Reading substitutions in an antibody against a carboxymuconolactone decarboxylase-like protein

The target is a bacterial carboxymuconolactone decarboxylase-like domain-containing protein, and the binder is an antibody Fv. Every structure here is computed, as is every verdict on whether a substitution helps binding; nothing is measured.

Target sequence: MLTYKIYNEETAPEYAKETLKGYTKKYGFIPNVMGVAAESQAALETYTNAVEVLGNSTLTPAEQQVLYLTVSYENECKYCVAAHTTVGKMFEVNDEVLNDLRNGKEVKDSKLNELIKFTRLVVKNRGRVNAEQVNAFIEAGYSKGNIFDVITVVATKTISNYINHIVETPVDNAFEANLWQGK

Starting design: VH: EVQLVESGPALVKPTQTLTLTCSFSGFSLSDGRNYFSWIRQPPGKALEWLALILIDGSGDYITYSSSLKTRLTISKDTSKSQVVLTMTNMDPVDTATYYCARKKGPPTYSGKPEHLWGRGTLVTVSS VL: QPVLTQPPSASGTPGQRVTISCSGSSSKIGGYEVSWYQQVPGTAPKLLIYGNSNRPSGVPDRFSGSKSATSASLAISGLQSEDEADYYCAAIDLGFFPKYVFGGGTKLTVL

Backbone model:
């Protein structure tokens, strides 16, 4: 049976040491999914860089956490739902939004709900959305660039969600208060 | 009446550990999320955020300034209604007014955040 | 770590409208929710604006906030002598976990 390591700064391949040191320096620990992702330079660097460049989006920090949680719910990643619930609280996402997302419900804020609906359609339909669905997203106040930001988030979270499915990545202590049992 | 009062030593010698206490009153930690920050301001200089503790009914979550994280510890003492900051290895450049600030996050769609700063406490680091 | 850049000083005469800018690197300010603080010398900062444009209770409506893709602005209309203070913008930096950032501050002089 194949087993997977959770690398740290000392045990990681040389190509991963700098990136993992960066997580420790910024956050005080290396999330287990990043320790696992260090098995692949491409996976670790792509995910890390994608999150960094998404910082240039006009989507707010709270909206980005909502997207991470939405995609992780749709992809059924227990690790990522726990993680993004926790981090969503730190970015001030309101409890009712977090609870609605964890239960696959629509949220009451109409603009935020249009972001969530569009993202769910993109994930469920493998990017196949019609003109009416795109127009609803734009009319809610999002830009054409935000369409591609959503796609970028879906791609980024697919990396971590699928790694966690294969590895069965254990949830970090930092995220244990927000475990998720699945759909 | 909601209040935040910072307390701690006015004078600290270089290399010593600073302990600051933010005593709060007039609200309950059980009502939603409470974000407590420590911020400092060297004399005549800009505000610098140091640390935050989010106190949530399901657990506490902590984040630190990246440049200072190895020197900082933030914690709570619920029984005393206090948030505590510890900063190790003090240096004269750490001379500043230290502020405690509290933000109550909205637990519901209709809730509004509340935001309050204490008056600050001056800490001088000198031999 | 993003840098929030403010002009070091601004000035106006009573009754005028003054605007203080807050900019980050290229796109980073565009997504951020920006807060503004007033600090009268010798006192603690006071929140003027949160969530880009919202005023807390007790803040006069002559203070307003706005944000574009690349910058945030605090506007003070009907300038008064008591508005002479330092003004700071603040935001939460994006990343795996939030980091909180203040701008360098703007000293407003009322001439």
């Amino acid at each position: 049976m194949l087993t997977y390591k959770i690398y740290n700064e000392e045990t990681a391949p040389e190509y991963a040491k700098e990136t993992l040191k960066g997580y420790t320096k910024k956050y005080g620990f290396i999330p287990n999914v990043m320790g696992v992702a260090a098995e692949s330079q491409a996976a670790l660097e792509t995910y890390t860089n994608a999150v960094e460049v998404l910082g240039n989006s006009t989507l707010t920090p709270a909206e980005q956490q909502v997207l991470y949680l939405t995609v992780s719910y749709e992809n059924e990643c227990k690790y990522c739902v726990a993680a993004h619930t926790t981090v969503g609280k730190m970015f001030e996402v309101n409890d009712e939004v977090l609870n609605d997302l964890r239960n696959g419900k629509e949220v009451k804020d109409s603009k935020l709900n249009e972001l969530i609906k569009f993202t769910r359609l993109v994930v469920k339909n493998r990017g196949r959305v019609n003109a009416e669905q795109v127009n609803a997203f734009i009319e809610a106040g999002y830009s054409k660039g935000n369409i591609f930001d959503v796609i970028t988030v879906v791609a980024t979270k697919t990396i971590s969600n699928y790694i966690n499915h294969i590895v069965e990545t254990p949830v970090d202590n930092a995220f244990e208060a927000n475990l998720w049992q699945g759909k | 009446e909601v209040q935040l009062v910072e307390s701690g030593p006015a004078l600290v010698k270089p290399t010593q550990t600073l302990t600051l206490t933010c005593s709060f009153s007039g609200f309950s930690l059980s009502d939603g999320r409470n974000y407590f920050s420590w911020i400092r301001q060297p004399p005549g200089k800009a505000l610098e955020w140091l640390a935050l503790i989010l106190i949530d009914g399901s657990g506490d979550y902590i984040t630190y300034s990246s440049s200072l994280k190895t020197r900082l510890t933030i914690s709570k003492d619920t029984s005393k209604s206090q948030v505590v900051l510890t900063m190790t290895n003090m240096d004269p450049v750490d001379t500043a007014t230290y502020y405690c600030a509290r933000k109550k996050g909205p637990p519901t769609y209709s809730g509004k955040p509340e935001h309050l700063w204490g008056r600050g406490t001056l800490v001088t680091v000198s031999s | 770590q993003p840098v929030l850049t403010q002009p070091p000083s601004a000035s106006g005469t009573p009754g005028q409208r003054v605007t203080i800018s807050c900019s980050g690197s290229s796109s980073k300010i565009g997504g951020y929710e920006v807060s503004w603080y007033q600090q009268v010398p010798g006192t603690a900062p006071k929140l003027l604006i949160y969530g880009n444009s919202n005023r807390p209770s007790g803040v006069p409506d002559r203070f307003s906030g706005s944000k574009s893709a690349t910058s945030a602005s605090l506007a003070i209309s009907g300038l008064q002598s008591e508005d002479e203070a330092d003004y700071y913008c603040a935001a939460i930096d994006l990343g795996f976990f939030p980091k909180y950032v203040f701008g360098g501050g703007t000293k407003l002089t009322v001439l």

Numbering is sequential along each chain, with no antibody scheme applied. In the starting design, light-chain CDR-L3 lays Phe96, Phe97 and Pro98 across a largely helical target surface that includes Tyr23, Tyr27, Val87, Met90 and Phe91. Heavy-chain CDR-H1 and CDR-H2 gather around target Lys89, while heavy-chain Tyr109 in CDR-H3 reaches target Glu96 and Asp100. Each design is built on and compared with the working design, the best so far.

What does heavy-chain R33I + P107V do, in CDR-H1 and CDR-H3?

Prediction: It ranks far worse and is dropped. Heavy-chain Arg33 hydrogen-bonds to the backbone of target Lys89 and Val93 and forms a salt bridge with Asp95, whereas isoleucine only rests against Lys89 and Asp95. The valine gains a backbone hydrogen bond with target Glu96, but CDR-H2 loses its hydrogen bonds from Ser58 and Tyr61. Neither substitution can be blamed alone.

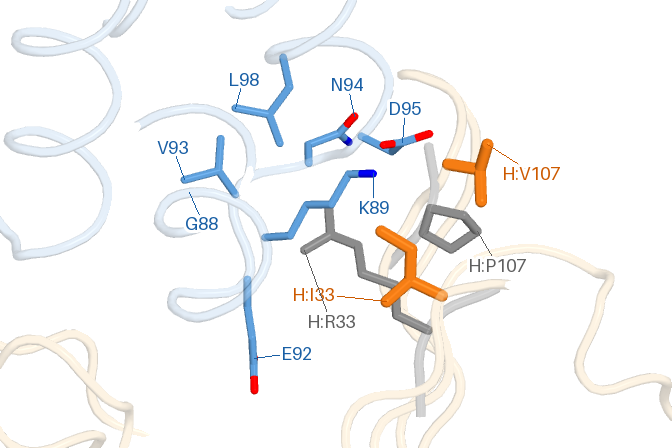
Heavy-chain R33I + P107V near target Lys89 and Asp95, with old side chains gray, new ones orange and target residues blue. In every panel, a dashed line is a polar contact in that particular model; the text follows the consensus of the predictions, so the two can differ.

How does heavy-chain P107K + light-chain L94S fare, in CDR-H3 and CDR-L3?

Prediction: It ranks better and becomes the working design. The lysine, like the proline, only grazes target Asn94 to Glu96, though its charge may suit that acidic stretch. Serine keeps the leucine's contact with target Pro61 and gives up Gly55 and Gln64. Light-chain Phe96 now reaches target Tyr47, so CDR-L3 may be settling differently.

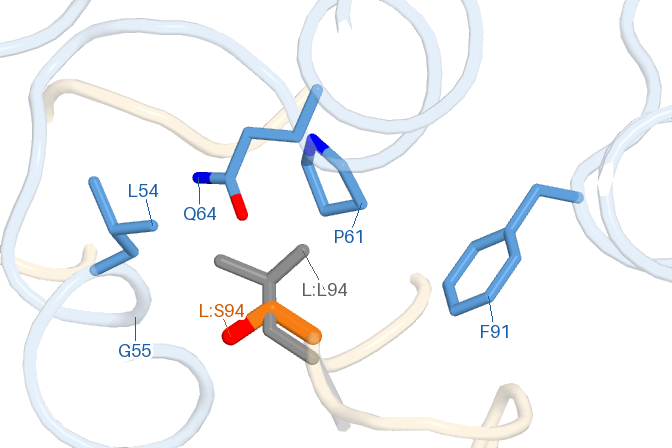
Light-chain L94S beside target Gly55, Pro61 and Gln64.

What follows from light-chain S27H + S94M + F97W + P98F, in CDR-L1 and CDR-L3?

Prediction: Predicted affinity decreases sharply, and the working design stands. Histidine loses the serine's hydrogen bond to the backbone of target Asn56. Methionine adds target Gly55, but tryptophan touches only Tyr27 and Phe175, leaving Phe29, Val87 and Met90, and the new phenylalanine lets go of Phe91. Three enlargements in one loop may be more than this surface accommodates.

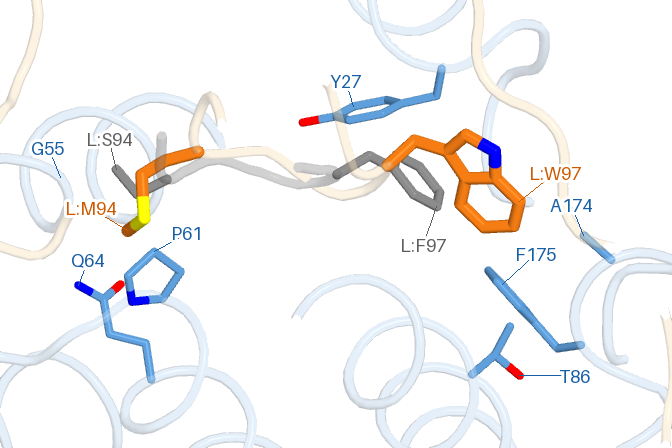
Light-chain F97W + S94M with target Tyr27, Pro61 and Phe175.

Consider heavy-chain Y35W + light-chain F96Q, in CDR-H1 and CDR-L3: what happens?

Prediction: The pair underperforms in silico and is set aside. Tryptophan still lies against target Glu92 but lacks the hydroxyl that can bond to the Lys89 backbone. Glutamine gains a hydrogen bond to target Tyr23 and loses Tyr47, probably a poor trade in an aromatic pocket.

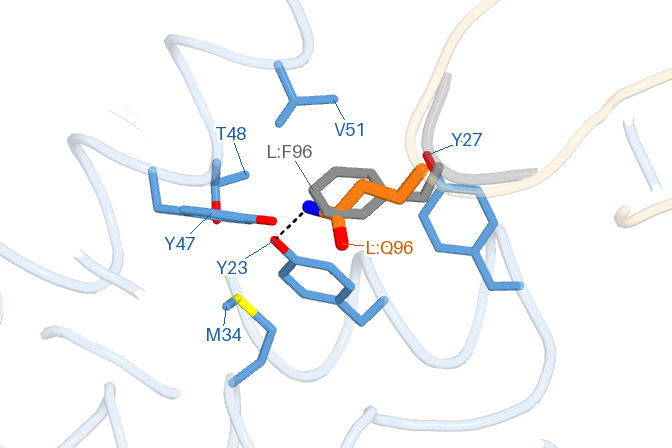
Light-chain F96Q among target Tyr23, Tyr27, Tyr47 and Val51.

What of heavy-chain Y61H in CDR-H2 with light-chain K28R + S94E + Y100W?

Prediction: The design ranks far worse and is discarded. No reliable pose emerges, so only the old contacts are known. Heavy-chain Tyr61 covers target Thr86 and Met90. Light-chain Lys28 is peripheral, Ser94 touches target Pro61, and Tyr100 hydrogen-bonds to target Glu92. Removing both tyrosines could plausibly weaken that grip.

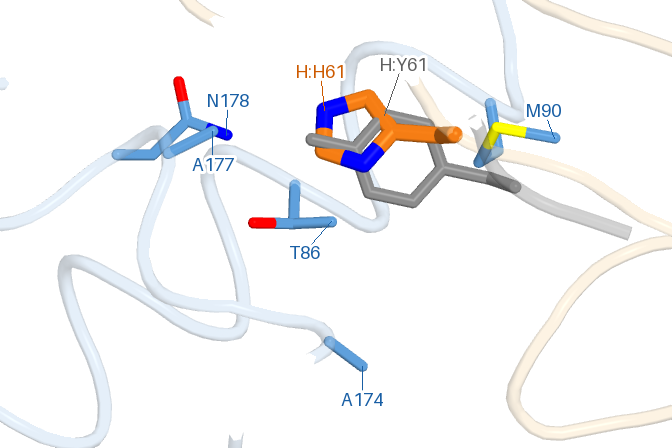
Heavy-chain Y61H near target Thr86, Met90 and Asn178.

Where does heavy-chain R33M with light-chain E33D + I92L + D93M land?

Prediction: It outperforms the working design in silico and replaces it. Methionine gives up the arginine's polar bonds and lies against target Lys89 and Asp95, so that salt bridge appears dispensable. Isoleucine touched the same residues in a poorer design; flexibility or the accompanying substitutions may make the difference. In the light chain, Asp33 meets target Pro61, Leu92 keeps target Phe91 and Glu92, and Met93 remains marginal. Light-chain Gly31 gains a backbone hydrogen bond with target Ser57. Credit cannot be divided among the four.

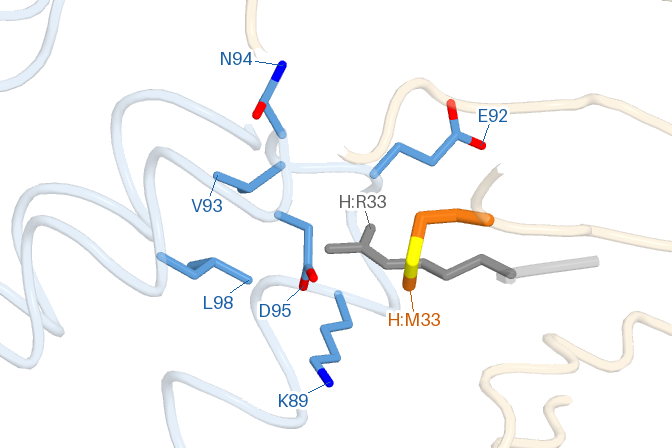
Heavy-chain R33M beside target Lys89 and Asp95.

What is the effect of light-chain S94I + P98I, both in CDR-L3?

Prediction: The pair is predicted to destabilize the complex greatly and is not kept. The model finds no dependable placement. The serine sat against target Pro61 and the proline against Met90 and Phe91. Isoleucine is suitably nonpolar for those neighbours, but proline also restrains the backbone, so loop shape may matter more.

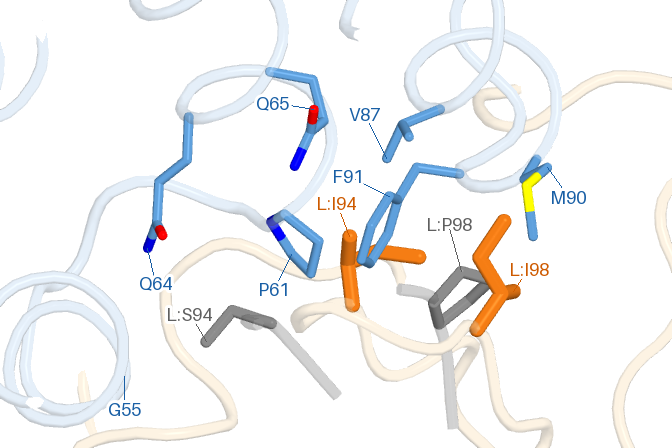
Light-chain S94I + P98I laid onto the earlier pose, near target Pro61, Met90 and Phe91.

How does heavy-chain M33K + Y109K with light-chain S94W + Y100W compare?

Prediction: It ranks far worse, leaving the working design unchanged. The pose is too uncertain to read. Heavy-chain Tyr109 had lain along target Glu96, Val97, Val107 and Lys108 and hydrogen-bonded to Asp100, a combination lysine is unlikely to reproduce. The other substitutions disturb contacts with target Lys89, Pro61 and Glu92.

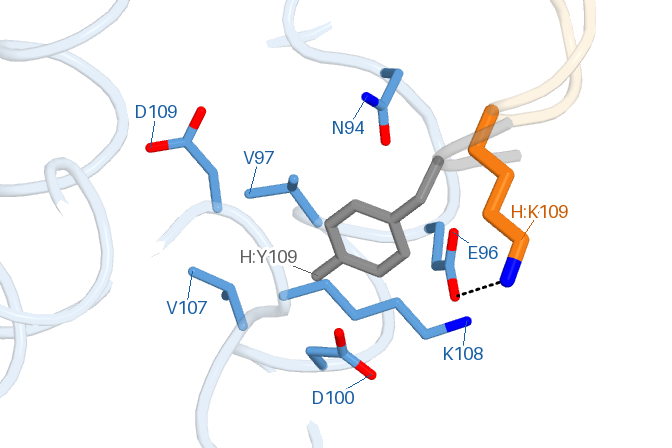
Heavy-chain Y109K near target Glu96, Asp100 and Lys108.

What comes of heavy-chain L54F in CDR-H2 with light-chain G95I + F96H + Y100F in CDR-L3?

Prediction: Predicted affinity decreases steeply, and nothing is carried forward. Heavy-chain Phe54 adds target Met90, and light-chain Ile95 meets target Glu52 and Gly55. However, histidine bonds to target Tyr27 while abandoning Tyr23, Tyr47 and Thr48. Without its hydroxyl, light-chain residue 100 loses target Glu92. These losses seem to outweigh the added packing.

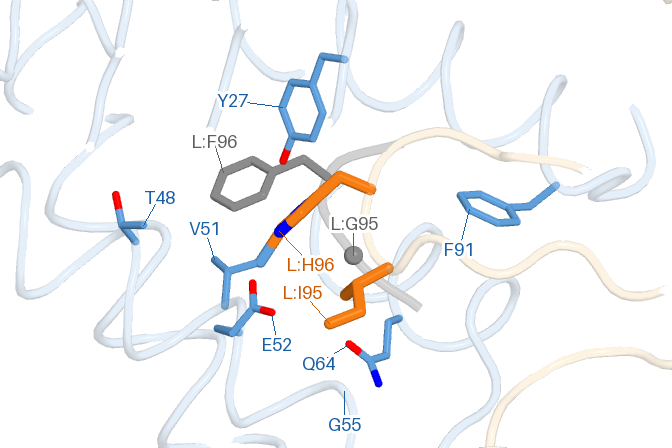
Light-chain F96H + G95I with target Tyr27, Val51 and Glu52.

What does heavy-chain T108N + light-chain G31V do, in CDR-H3 and CDR-L1?

Prediction: It underperforms badly in silico and is dropped. Asparagine keeps the backbone hydrogen bond to target Asn94 but no longer rests on Glu96. The glycine had bonded backbone to backbone with target Gly55 and Ser57, while valine makes no lasting contact. That close approach may need a residue without a side chain.

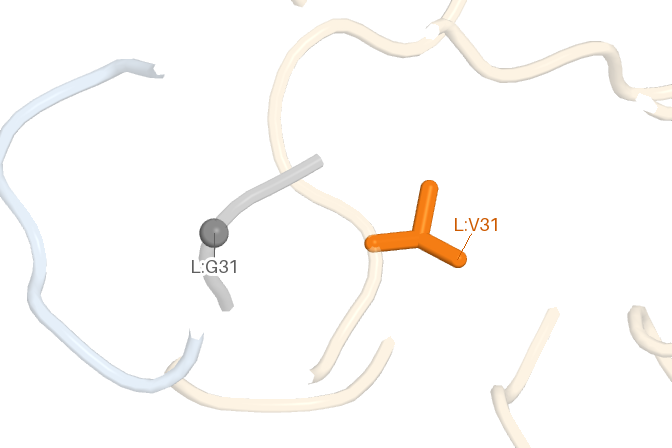
Light-chain G31V, with the old binder laid onto the new pose and no target residue near enough to draw.

What about heavy-chain K107H + Y109K, both in CDR-H3?

Prediction: The design ranks worse and is set aside. Histidine loses the backbone hydrogen bond with target Glu96. Lysine merely brushes target Lys108, forfeiting the tyrosine's packing and hydrogen bonds. Nearby acidic residues apparently do not make a positive charge a replacement for the ring.

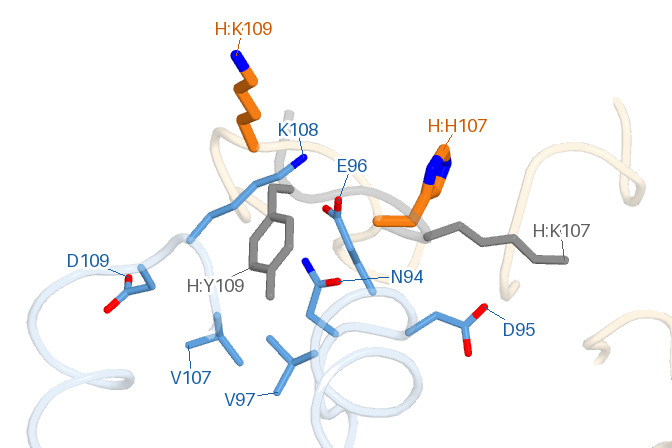
Heavy-chain Y109K + K107H near target Glu96, Val97 and Lys108.

How does light-chain G31R + Y32V fare in CDR-L1?

Prediction: It is predicted to destabilize the complex strongly, so the working design stays. Arginine bonds to the backbone of target Asn56 and Ser57, and valine touches Pro61. Yet the glycine's backbone pairing is gone, as are the contacts of light-chain Lys28 with target Asn56 and light-chain Asp33 with target Pro61. As with G31V, a side chain here may displace the loop.

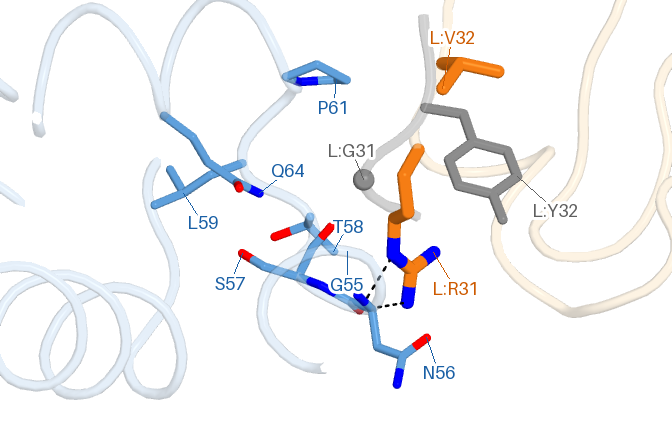
Light-chain G31R + Y32V along target Asn56, Ser57 and Pro61.

What results from light-chain S94A + G95R in CDR-L3?

Prediction: It ranks far worse and is discarded. Alanine only skims target Pro61. Arginine forms a salt bridge with target Glu52 but comes near the like-charged Lys26. As with G95I, light-chain Gly31 loses target Ser57 and light-chain Asp33 loses target Pro61, suggesting that filling this position shifts the neighbouring loop.

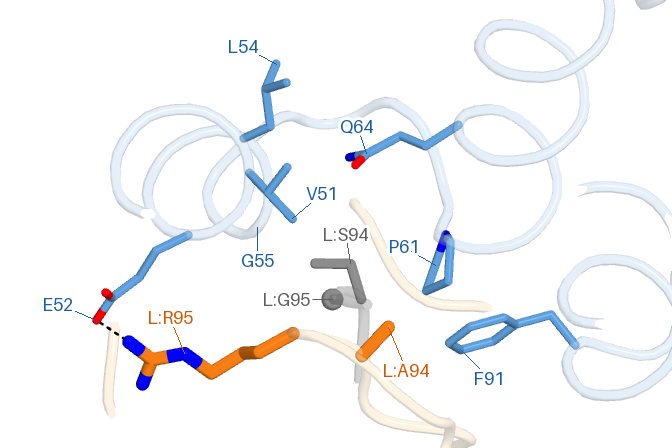
Light-chain G95R + S94A near target Glu52, Gly55 and Pro61.

What happens with heavy-chain L54F + Y109K and light-chain N52A + G95K?

Prediction: Predicted affinity decreases greatly, and the design is not kept. No trustworthy pose is available. Heavy-chain Leu54 had touched target Lys89, and light-chain Asn52 in CDR-L2 was barely involved. Losing heavy-chain Tyr109 and light-chain Gly95 fits earlier declines, though neither is isolated.

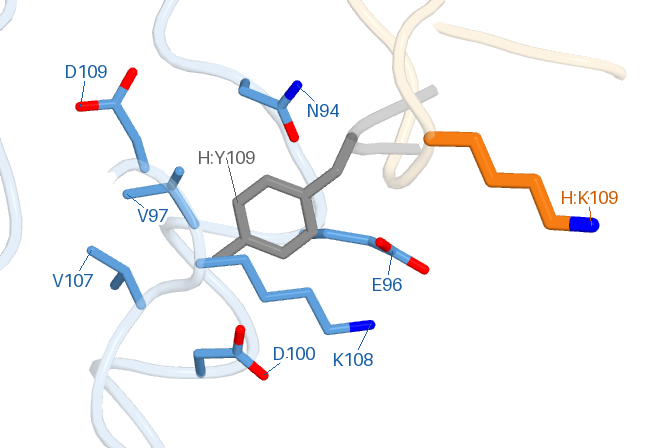
Heavy-chain Y109K laid onto the earlier pose, near target Glu96 and Asp100.

Where does heavy-chain M33L + Y61H + P106A with light-chain F96R rank?

Prediction: It ranks far worse and is dropped. The binder cannot be placed with confidence. Arginine replaces the ring that sat among target Tyr23, Tyr27, Tyr47 and Val51, probably an awkward site for a charge. Histidine replaces the tyrosine bonded to target Asn178. The methionine had touched target Lys89 and Asp95, while the proline was peripheral.

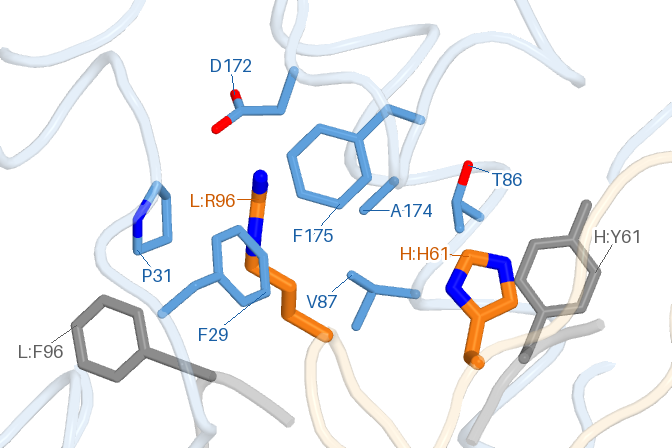
Light-chain F96R + heavy-chain Y61H laid onto the earlier pose, near target Phe29, Thr86 and Phe175.

What is the effect of heavy-chain D56E + light-chain F97W, in CDR-H2 and CDR-L3?

Prediction: The pair is predicted to stabilize the complex and becomes the working design. Glutamate keeps the salt bridge with target Lys89, despite approaching the like-charged Asp95. Tryptophan retains target Tyr27, Phe29, Val87 and Met90 and trades Phe175 for Thr86. Heavy-chain Tyr61, Thr63 and Lys69 also gain contacts. F97W appeared earlier in a much poorer design, so its fit may depend on having light-chain Ser94 and Pro98 nearby.

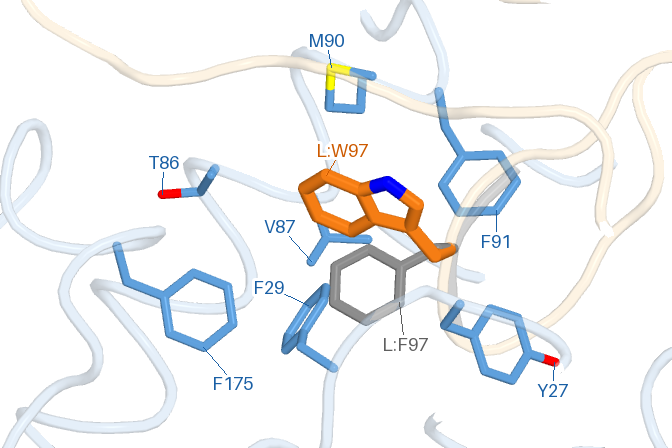
Light-chain F97W among target Tyr27, Phe29, Val87 and Met90.

What does heavy-chain K107T + light-chain W97F do?

Prediction: It underperforms in silico, and the working design stands. Threonine loses the backbone hydrogen bond with target Glu96. Phenylalanine returns from target Thr86 to Phe175, and the contacts just gained by heavy-chain Tyr61, Thr63 and Lys69 vanish. This is consistent with tryptophan helping, though the threonine may share responsibility.

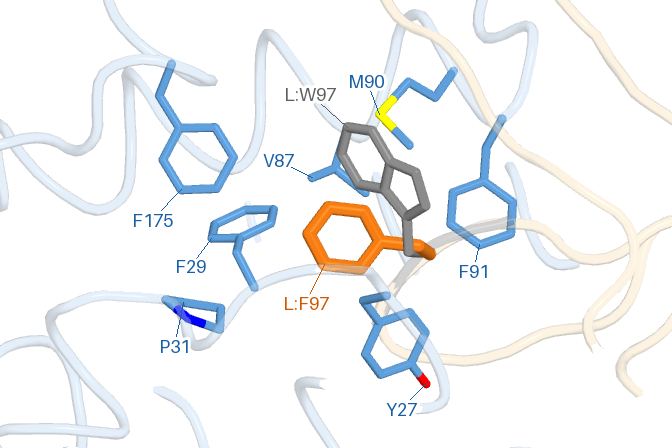
Light-chain W97F among target Tyr27, Val87 and Phe175.

The best design overall carries heavy-chain R33M + D56E + P107K and light-chain E33D + I92L + D93M + L94S + F97W. It ranks far better than the start, with a confidently predicted interface.

Final design: VH: EVQLVESGPALVKPTQTLTLTCSFSGFSLSDGMNYFSWIRQPPGKALEWLALILIEGSGDYITYSSSLKTRLTISKDTSKSQVVLTMTNMDPVDTATYYCARKKGPKTYSGKPEHLWGRGTLVTVSS VL: QPVLTQPPSASGTPGQRVTISCSGSSSKIGGYDVSWYQQVPGTAPKLLIYGNSNRPSGVPDRFSGSKSATSASLAISGLQSEDEADYYCAALMSGFWPKYVFGGGTKLTVL

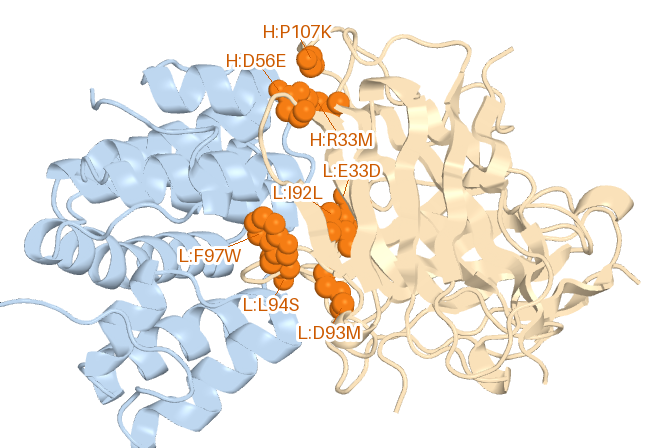
The final complex, target pale blue and binder pale orange, with side chains that differ from the start as orange spheres.

Because substitutions always came in groups, the lessons are inferences. The predictions favor large aromatics in CDR-L3: light-chain Phe96 among target Tyr23, Tyr27 and Tyr47, and light-chain Trp97 over target Phe29, Val87 and Met90, with light-chain Pro98 beside them. They favor tyrosines that can hydrogen-bond at heavy-chain 35, 61 and 109 and light-chain 100. Target Lys89 is best served by an acid at heavy-chain 56 and methionine at heavy-chain 33, and the acidic stretch around target Glu96 by lysine at heavy-chain 107.

The predictions also favor serine at light-chain 94 and glycine at light-chain 31 and 95. They argue against adding side chains at those glycines, putting polar or charged residues at light-chain 96, or replacing heavy-chain Tyr109 with lysine. A new salt bridge or hydrogen bond seems to offer little when the surrounding loops lose their fit.